Design review of a minibinder against PqqD

The starting design is a mostly helical, 92-residue minibinder that sits across helices and a strand of its target, the pyrroloquinoline quinone biosynthesis peptide chaperone PqqD from Burkholderiales. All structures and effects on binding described here are computed, not measured.

Target sequence: MNSLPKKPVLNRSFRMQWEEVQKCHVLLYPEGMIRLNTSAAEILKCCDGKTSVDDIVGTLEAKFNTTDLREDIEAMLNHAHRENWIA

Starting design: SEEIEELIRLLKRLIRKFRRKDPEFARALKRSLRKVMKEEGLSFSEGEFEEDEEEITEEDLEDLERIEEIAERLPPKYKFYFAPIVIRIRRR

A model of the two together, with the target as the first chain:
């Protein structure tokens, strides 16, 4: 697929969970887990199938009181889409 | 600052090590480095990473973890520079 889903959603094979010992979010799947940094976790939390990419960008820019996050958010979403973490 | 200098040094080392083994990951690292250097007002040369033929080691994984640690202490914009840089961990 050469384009992002309009309203990304985490694939059912993956479950995001907070790991208290590691103090980070992880993405769990049958063969292991993927350690998520803070920004990756925040982006994937917005992937609920109901929020457009434009709205994800606006939400996170507002939440972190900063600008110019679109390129970085799209980079993460493209990576996640290529890896089939999101649809 | 000392942490920013360490961050830049680690990113350059990892880019060189992954350039041949995982070019996509190396490009992601280079993108992150470019963003950091631009934010710090430093010049970035995109074309000049010499290849490193050394094998990927446990130290490289420690470097990735150190990058995360530094980024978590920086202003929020820096955190997003590293969003696609993730660490895969096998289940126990």
């Amino acid at each position: 697929m050469n384009s992002l889903p309009k309203k990304p959603v985490l694939n059912r094979s993956f479950r995001m969970q907070w790991e208290e010992v590691q103090k980070c979010h992880v993405l769990l799947y049958p063969e292991g887990m993927i350690r998520l940094n803070t920004s990756a976790a925040e982006i994937l939390k917005c992937c609920d199938g109901k929020t457009s990419v434009d709205d994800i960008v606006g939400t996170l820019e507002a939440k972190f009181n900063t600008t110019d996050l679109r390129e970085d958010i799209e980079a993460m979403l493209n990576h996640a889409h290529r890896e089939n973490w999101i649809a | 600052s000392e942490e920013i200098e360490e961050l830049i040094r680690l990113l350059k080392r990892l880019i060189r090590k992954f350039r041949r083994k995982d070019p996509e990951f190396a490009r992601a690292l280079k993108r992150s480095l470019r963003k950091v250097m631009k934010e710090e007002g430093l010049s970035f040369s995109e074309g000049e990473f010499e290849e490193d033929e050394e094998e990927i080691t446990e130290e490289d994984l420690e470097d990735l973890e150190r990058i995360e640690e530094i980024a978590e202490r920086l202003p929020p914009k820096y955190k997003f520079y590293f969003a696609p840089i993730v660490i895969r961990i096998r289940r126990r």

The binder's fourth helix sets Phe80 among target Ser39, Ile43, Leu60, Phe64, Leu69, Asp72 and Ile73. A loop then crosses target Met76 and Trp85, leading to a strand whose Ile87 and Ile89 pair with the backbone of target Arg35 and Met33. On the second helix, Arg31 and Lys35 form salt bridges with target Glu71 and Asp72, while the third helix faces target Arg35, Asn37 and Thr38. Each variant is made from and compared with the working design, the best so far, and all changes are to the binder.

In this model, Arg31→Tyr, Phe80→Ile and Phe82→Gln together appear to leave the binder far worse at binding. No reliable pose emerges. Tyrosine lacks the charge Arg31 offers target Glu71 and Asp72, and isoleucine may underfill the Phe80 pocket. Phe82 bonds to target Asn37 through its backbone, which glutamine could also do, but the effects cannot be separated.

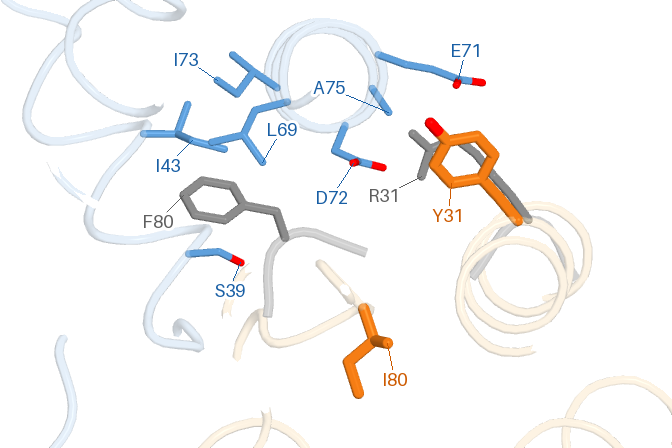
Phe80→Ile and Arg31→Tyr are overlaid on the earlier pose, with old side chains gray, new ones orange, and target residues including Ile43, Glu71 and Asp72 blue. Each close-up shows one of several predicted models, with close polar atoms joined by dashes; the text counts only contacts that most of the models share.

Calculations indicate that Lys77→Arg, Phe80→Ala and Arg90→Val disfavor complex formation. Ala80 reaches only target Phe64 and Leu69, and neighboring contacts with target Asn37 and Met76 disappear. Positions 77, in the fourth helix, and 90, in the strand, only graze the target before and after, so the vacated pocket is a plausible but unisolated cause.

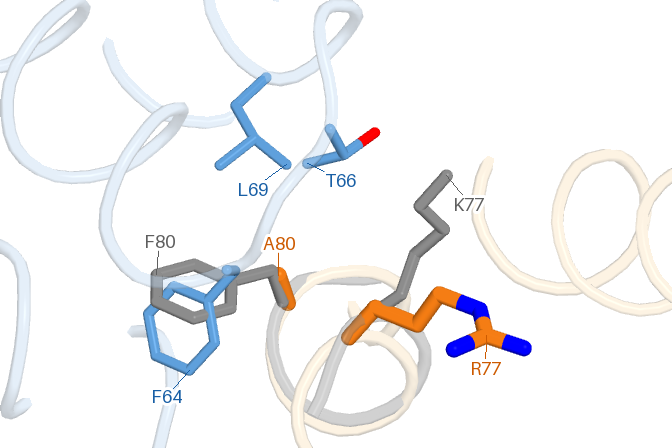
Phe80→Ala and Lys77→Arg are shown near target Phe64, Thr66 and Leu69, with the old binder overlaid on the new pose.

Pro84→Thr leaves a binder predicted to be about equally good. Either loop residue rests against target Ala75 and Met76, suggesting that this contact does not require the proline ring. The working design keeps proline.

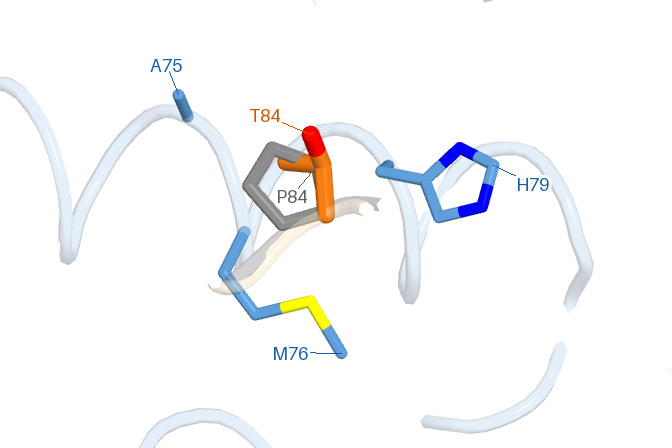
Pro84→Thr is shown beside target Ala75, Met76 and His79.

Glu72→Tyr is expected to weaken the complex. The glutamate, on the third helix, hydrogen-bonds to target Thr38, whereas tyrosine only brushes it. The bulky ring probably cannot put an acceptor where the carboxylate does.

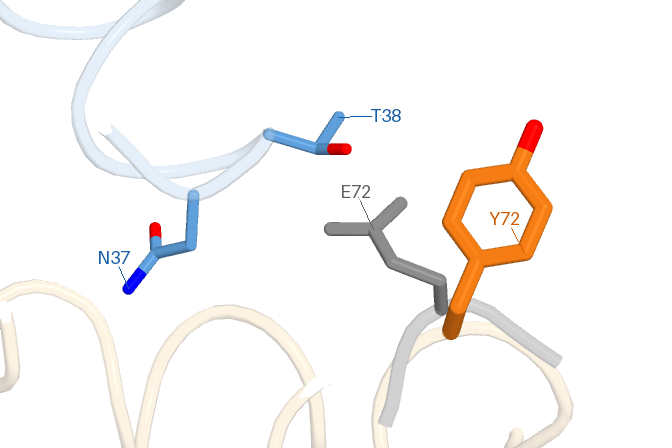
Glu72→Tyr is shown with target Asn37 and Thr38.

The predicted affinity of the variant with Glu68→Ser, Lys79→Tyr and Phe80→Tyr decreases sharply, and its placement is uncertain. Serine gives up the salt bridge to target Arg35, and Tyr80 would bring a hydroxyl into a largely nonpolar pocket. Lys79 bonds to target Ser39 through its backbone, so the cost of replacing its side chain is less clear.

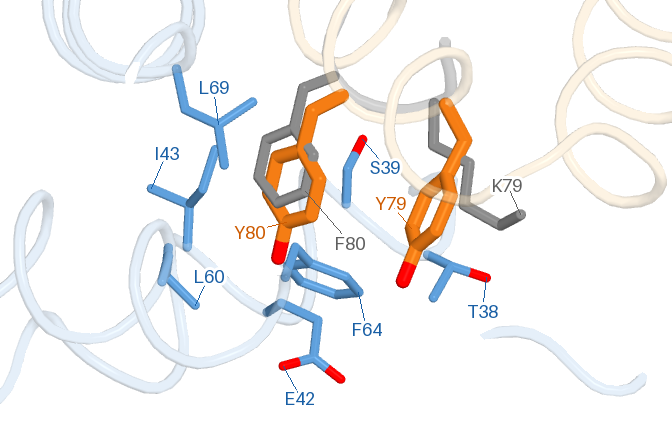
Phe80→Tyr and Lys79→Tyr are shown with target residues including Ser39, Ile43 and Phe64.

With Ile89→Met, modelled binding comes out far weaker than for the working design. Isoleucine both pairs with and lies against target Met33, while the variant has no dependable pose. Flexible methionine may support the strand less well, though the contacts do not explain so large a loss.

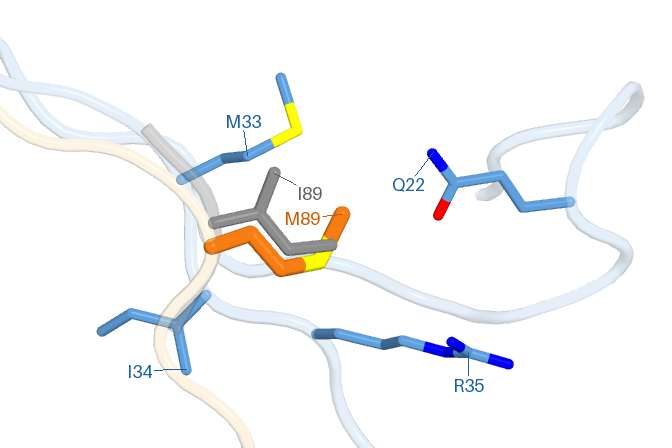
Ile89→Met is shown near target Gln22, Met33, Ile34 and Arg35.

In this model, Lys35→Tyr, Lys77→Gln and Arg88→Trp appear to make binding far worse, leaving no trustworthy pose. All three remove positive charge. Losing the salt bridges from Lys35 to target Glu71 and Asp72, and from the strand's Arg88 to target Glu83, may matter, as may the added bulk.

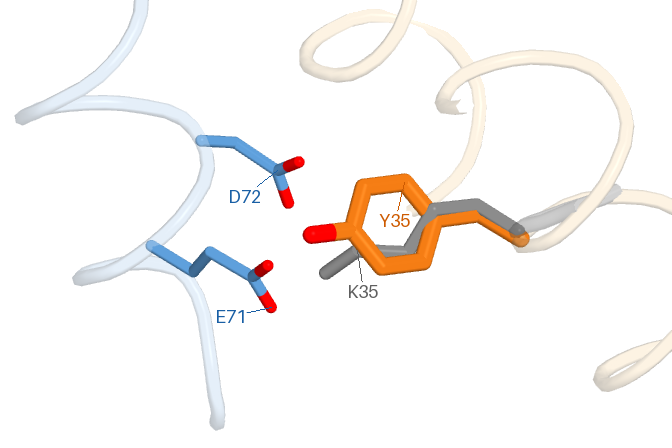
Lys35→Tyr is overlaid on the earlier pose beside target Glu71 and Asp72.

Calculations indicate that Pro84→Lys, Ile89→Val and Arg91→Asn disfavor the complex. Lys84 keeps target Ala75 but loses Met76. Val89 no longer holds target Met33, and Asn91 gives up the arginine's contact with target Glu31 and Gly32. The binder's tail seems to loosen, although no single change can be blamed.

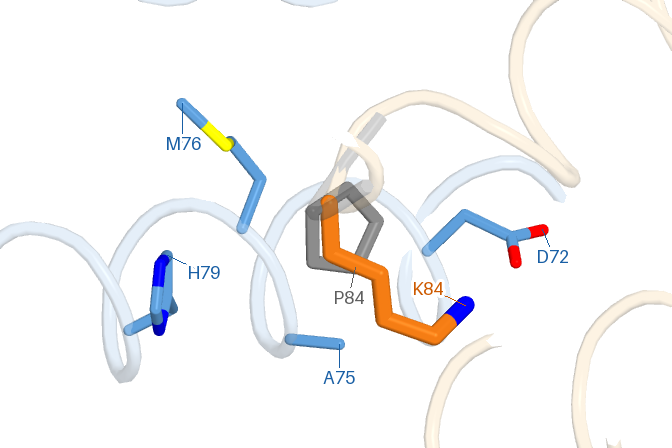
Pro84→Lys is shown with target Asp72, Ala75, Met76 and His79.

Phe80→Thr alone leaves a much weaker predicted binder. It cannot be placed with confidence, probably because small, polar threonine is a poor substitute for a ring nestled among target Ile43, Leu60, Phe64, Leu69 and Ile73.

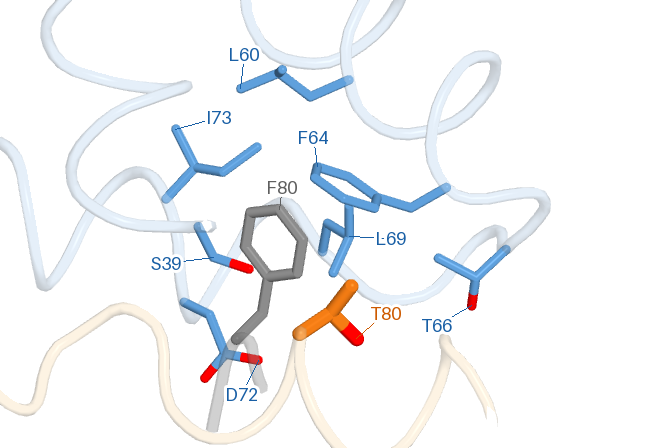
Phe80→Thr is shown among target residues including Leu60, Phe64, Leu69 and Ile73.

Arg31→Lys is expected to weaken the complex. Arginine bridges target Glu71 and Asp72 and bonds to the Glu71 backbone, while lysine makes no lasting contact. Charge alone seems insufficient here without arginine's reach and its several hydrogen-bond donors.

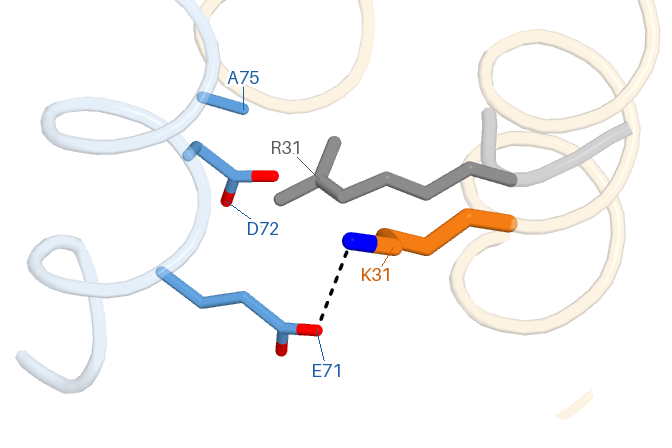
Arg31→Lys is shown opposite target Glu71, Asp72 and Ala75.

The Glu68→Tyr variant's predicted affinity increases. This third-helix position trades its salt bridge with target Arg35 for packing against that residue, and stays against target Asn37. A flat ring may cover these side chains better than glutamate can. Tyr68 enters the working design.

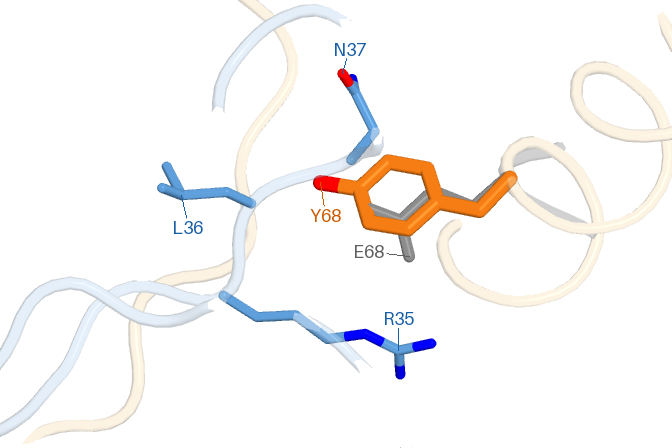
Glu68→Tyr is shown beside target Arg35, Leu36 and Asn37.

With Arg27→Trp, computed binding comes out about equal to the working design's. Neither residue steadily reaches the target from this second-helix position. A backbone bond from binder Ile85 to target Asn37 disappears without evident cost, and the change is not kept.

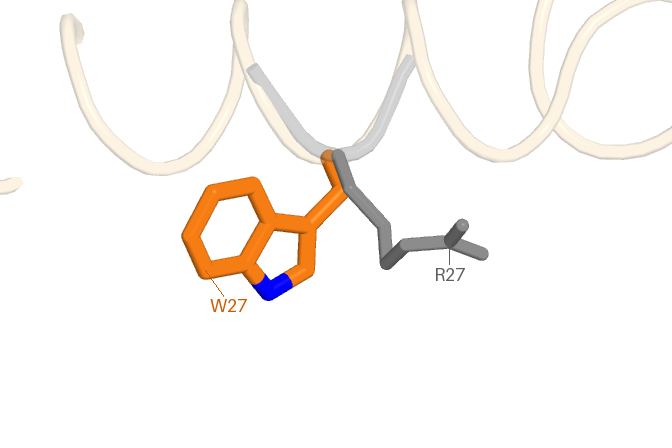
Arg27→Trp is shown with no target residue near enough to draw.

In this model, Phe80→Tyr, Ala83→Phe and Val86→Leu appear to leave the binder far worse at binding. No reliable pose is found. Besides adding a hydroxyl to the pocket, the variant enlarges two loop residues that already touch the target, Ala83 at Met76 and Val86 at Ile34 and Trp85, so crowding is also possible.

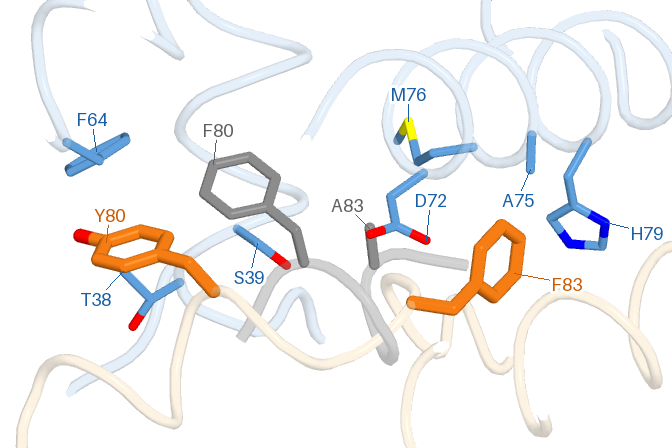
Phe80→Tyr and Ala83→Phe are shown with target residues including Ser39, Phe64 and Met76.

Calculations indicate that Ala71→Pro, Pro84→Thr and Arg92→Leu favor complex formation. Thr84 touches target Ala75 as well as Met76, where the working design's proline touches only Met76. The terminal Leu92 newly skims target Pro30 and Glu31. Position 71 makes no steady contact either way, but proline may adjust the third helix, where Tyr68 gains a hydrogen bond to the backbone of target Arg35. Binder Ile85 loses its bond to target Asn37, and Ile87 its packing against target Arg35. Thr84 alone was neutral earlier, and the credit cannot be assigned. All three changes carry forward.

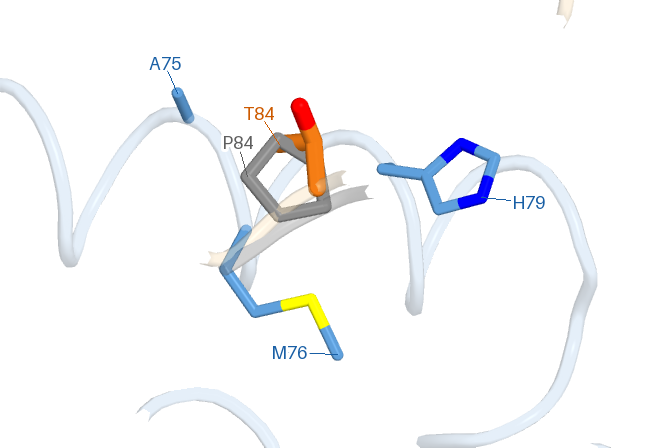
Pro84→Thr is shown near target Ala75, Met76 and His79.

Arg19→Glu leaves a predicted binder of about equal strength. This first-helix position has no persistent target contact with either charge, which likely explains the indifference. Arg19 stays.

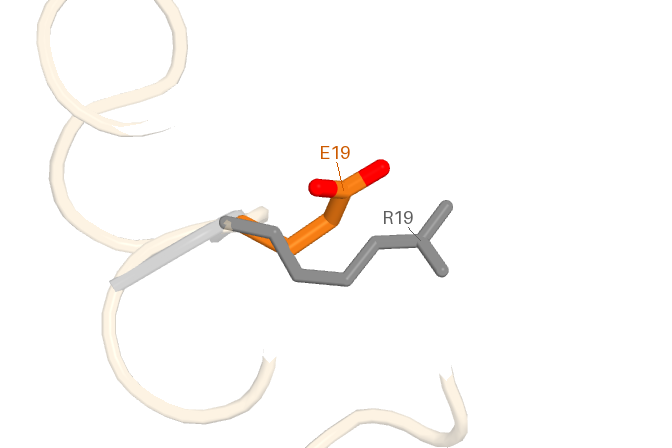
Arg19→Glu is shown with no target residue in drawing range.

Leu92→Phe is expected to leave the complex essentially unchanged. Phenylalanine loses leucine's faint contact with target Pro30 and Glu31, suggesting that this contact contributes little. Leu92 remains.

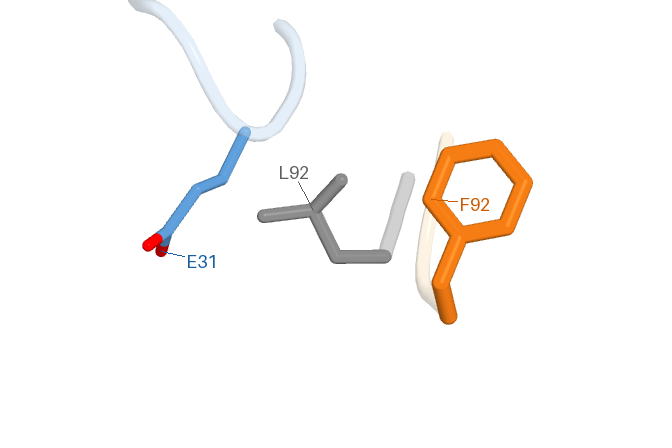
Leu92→Phe is shown near target Glu31, with the old binder overlaid on the new pose.

The Val86→Thr variant's computed affinity increases. Threonine preserves valine's branched shape and its packing against target Ile34 and Trp85, while adding a hydrogen bond to target His79. Binder Arg88 also settles against target Tyr29 and Ile34. The gain plausibly comes from meeting a polar partner without added bulk, and Thr86 is kept.

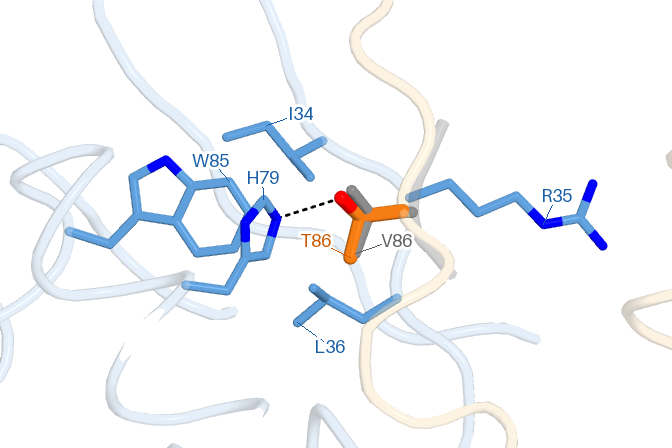
Val86→Thr is shown among target residues including Ile34, His79 and Trp85.

With Lys21→Arg, predicted binding comes out about level with the working design. The swap preserves charge in a loop where neither residue engages the target, and it is not adopted.

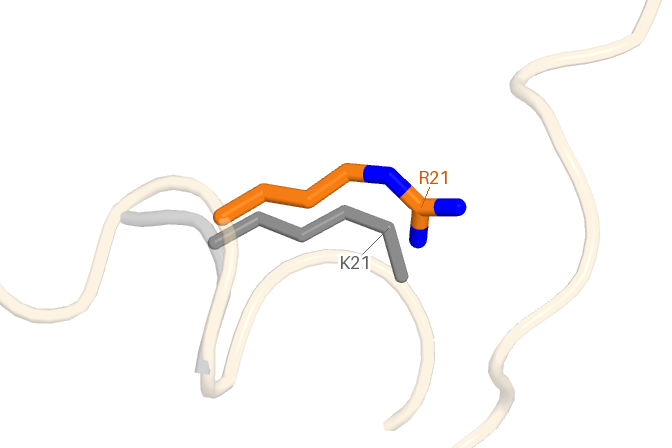
Lys21→Arg is shown without any nearby target residue.

The best design overall carries Glu68→Tyr, Ala71→Pro, Pro84→Thr, Val86→Thr and Arg92→Leu. It is predicted to bind far better than the start, with a confidently modelled interface.

Final design: SEEIEELIRLLKRLIRKFRRKDPEFARALKRSLRKVMKEEGLSFSEGEFEEDEEEITEEDLEDLERIYEIPERLPPKYKFYFATITIRIRRL

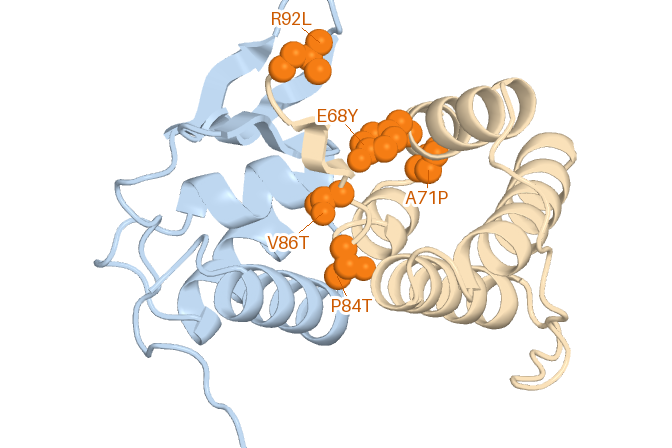
The final complex shows the target in pale blue and the binder in pale orange, with side chains that differ from the start as orange spheres.

The predictions favor phenylalanine at binder position 80, filling the target's nonpolar pocket, and a strand that pairs with target Met33 and Arg35, with isoleucine retained at 89. Around these, they favor Arg31 against target Glu71 and Asp72, Glu72 bonding to target Thr38, Tyr68 covering target Arg35 and Asn37, and a small hydroxyl-bearing side chain at 86 for target His79. Positive charges at 35 and 88 and a small residue at 83 also look worth keeping, though that evidence comes only from combined changes.

Binder position 84 accepts proline or threonine, and the single changes at 19, 21, 27 and 92 make little predicted difference. The predictions argue against shrinking Phe80 or making it polar, disturbing the paired strand, or assuming that a similar residue will serve, as with lysine at 31 or methionine at 89.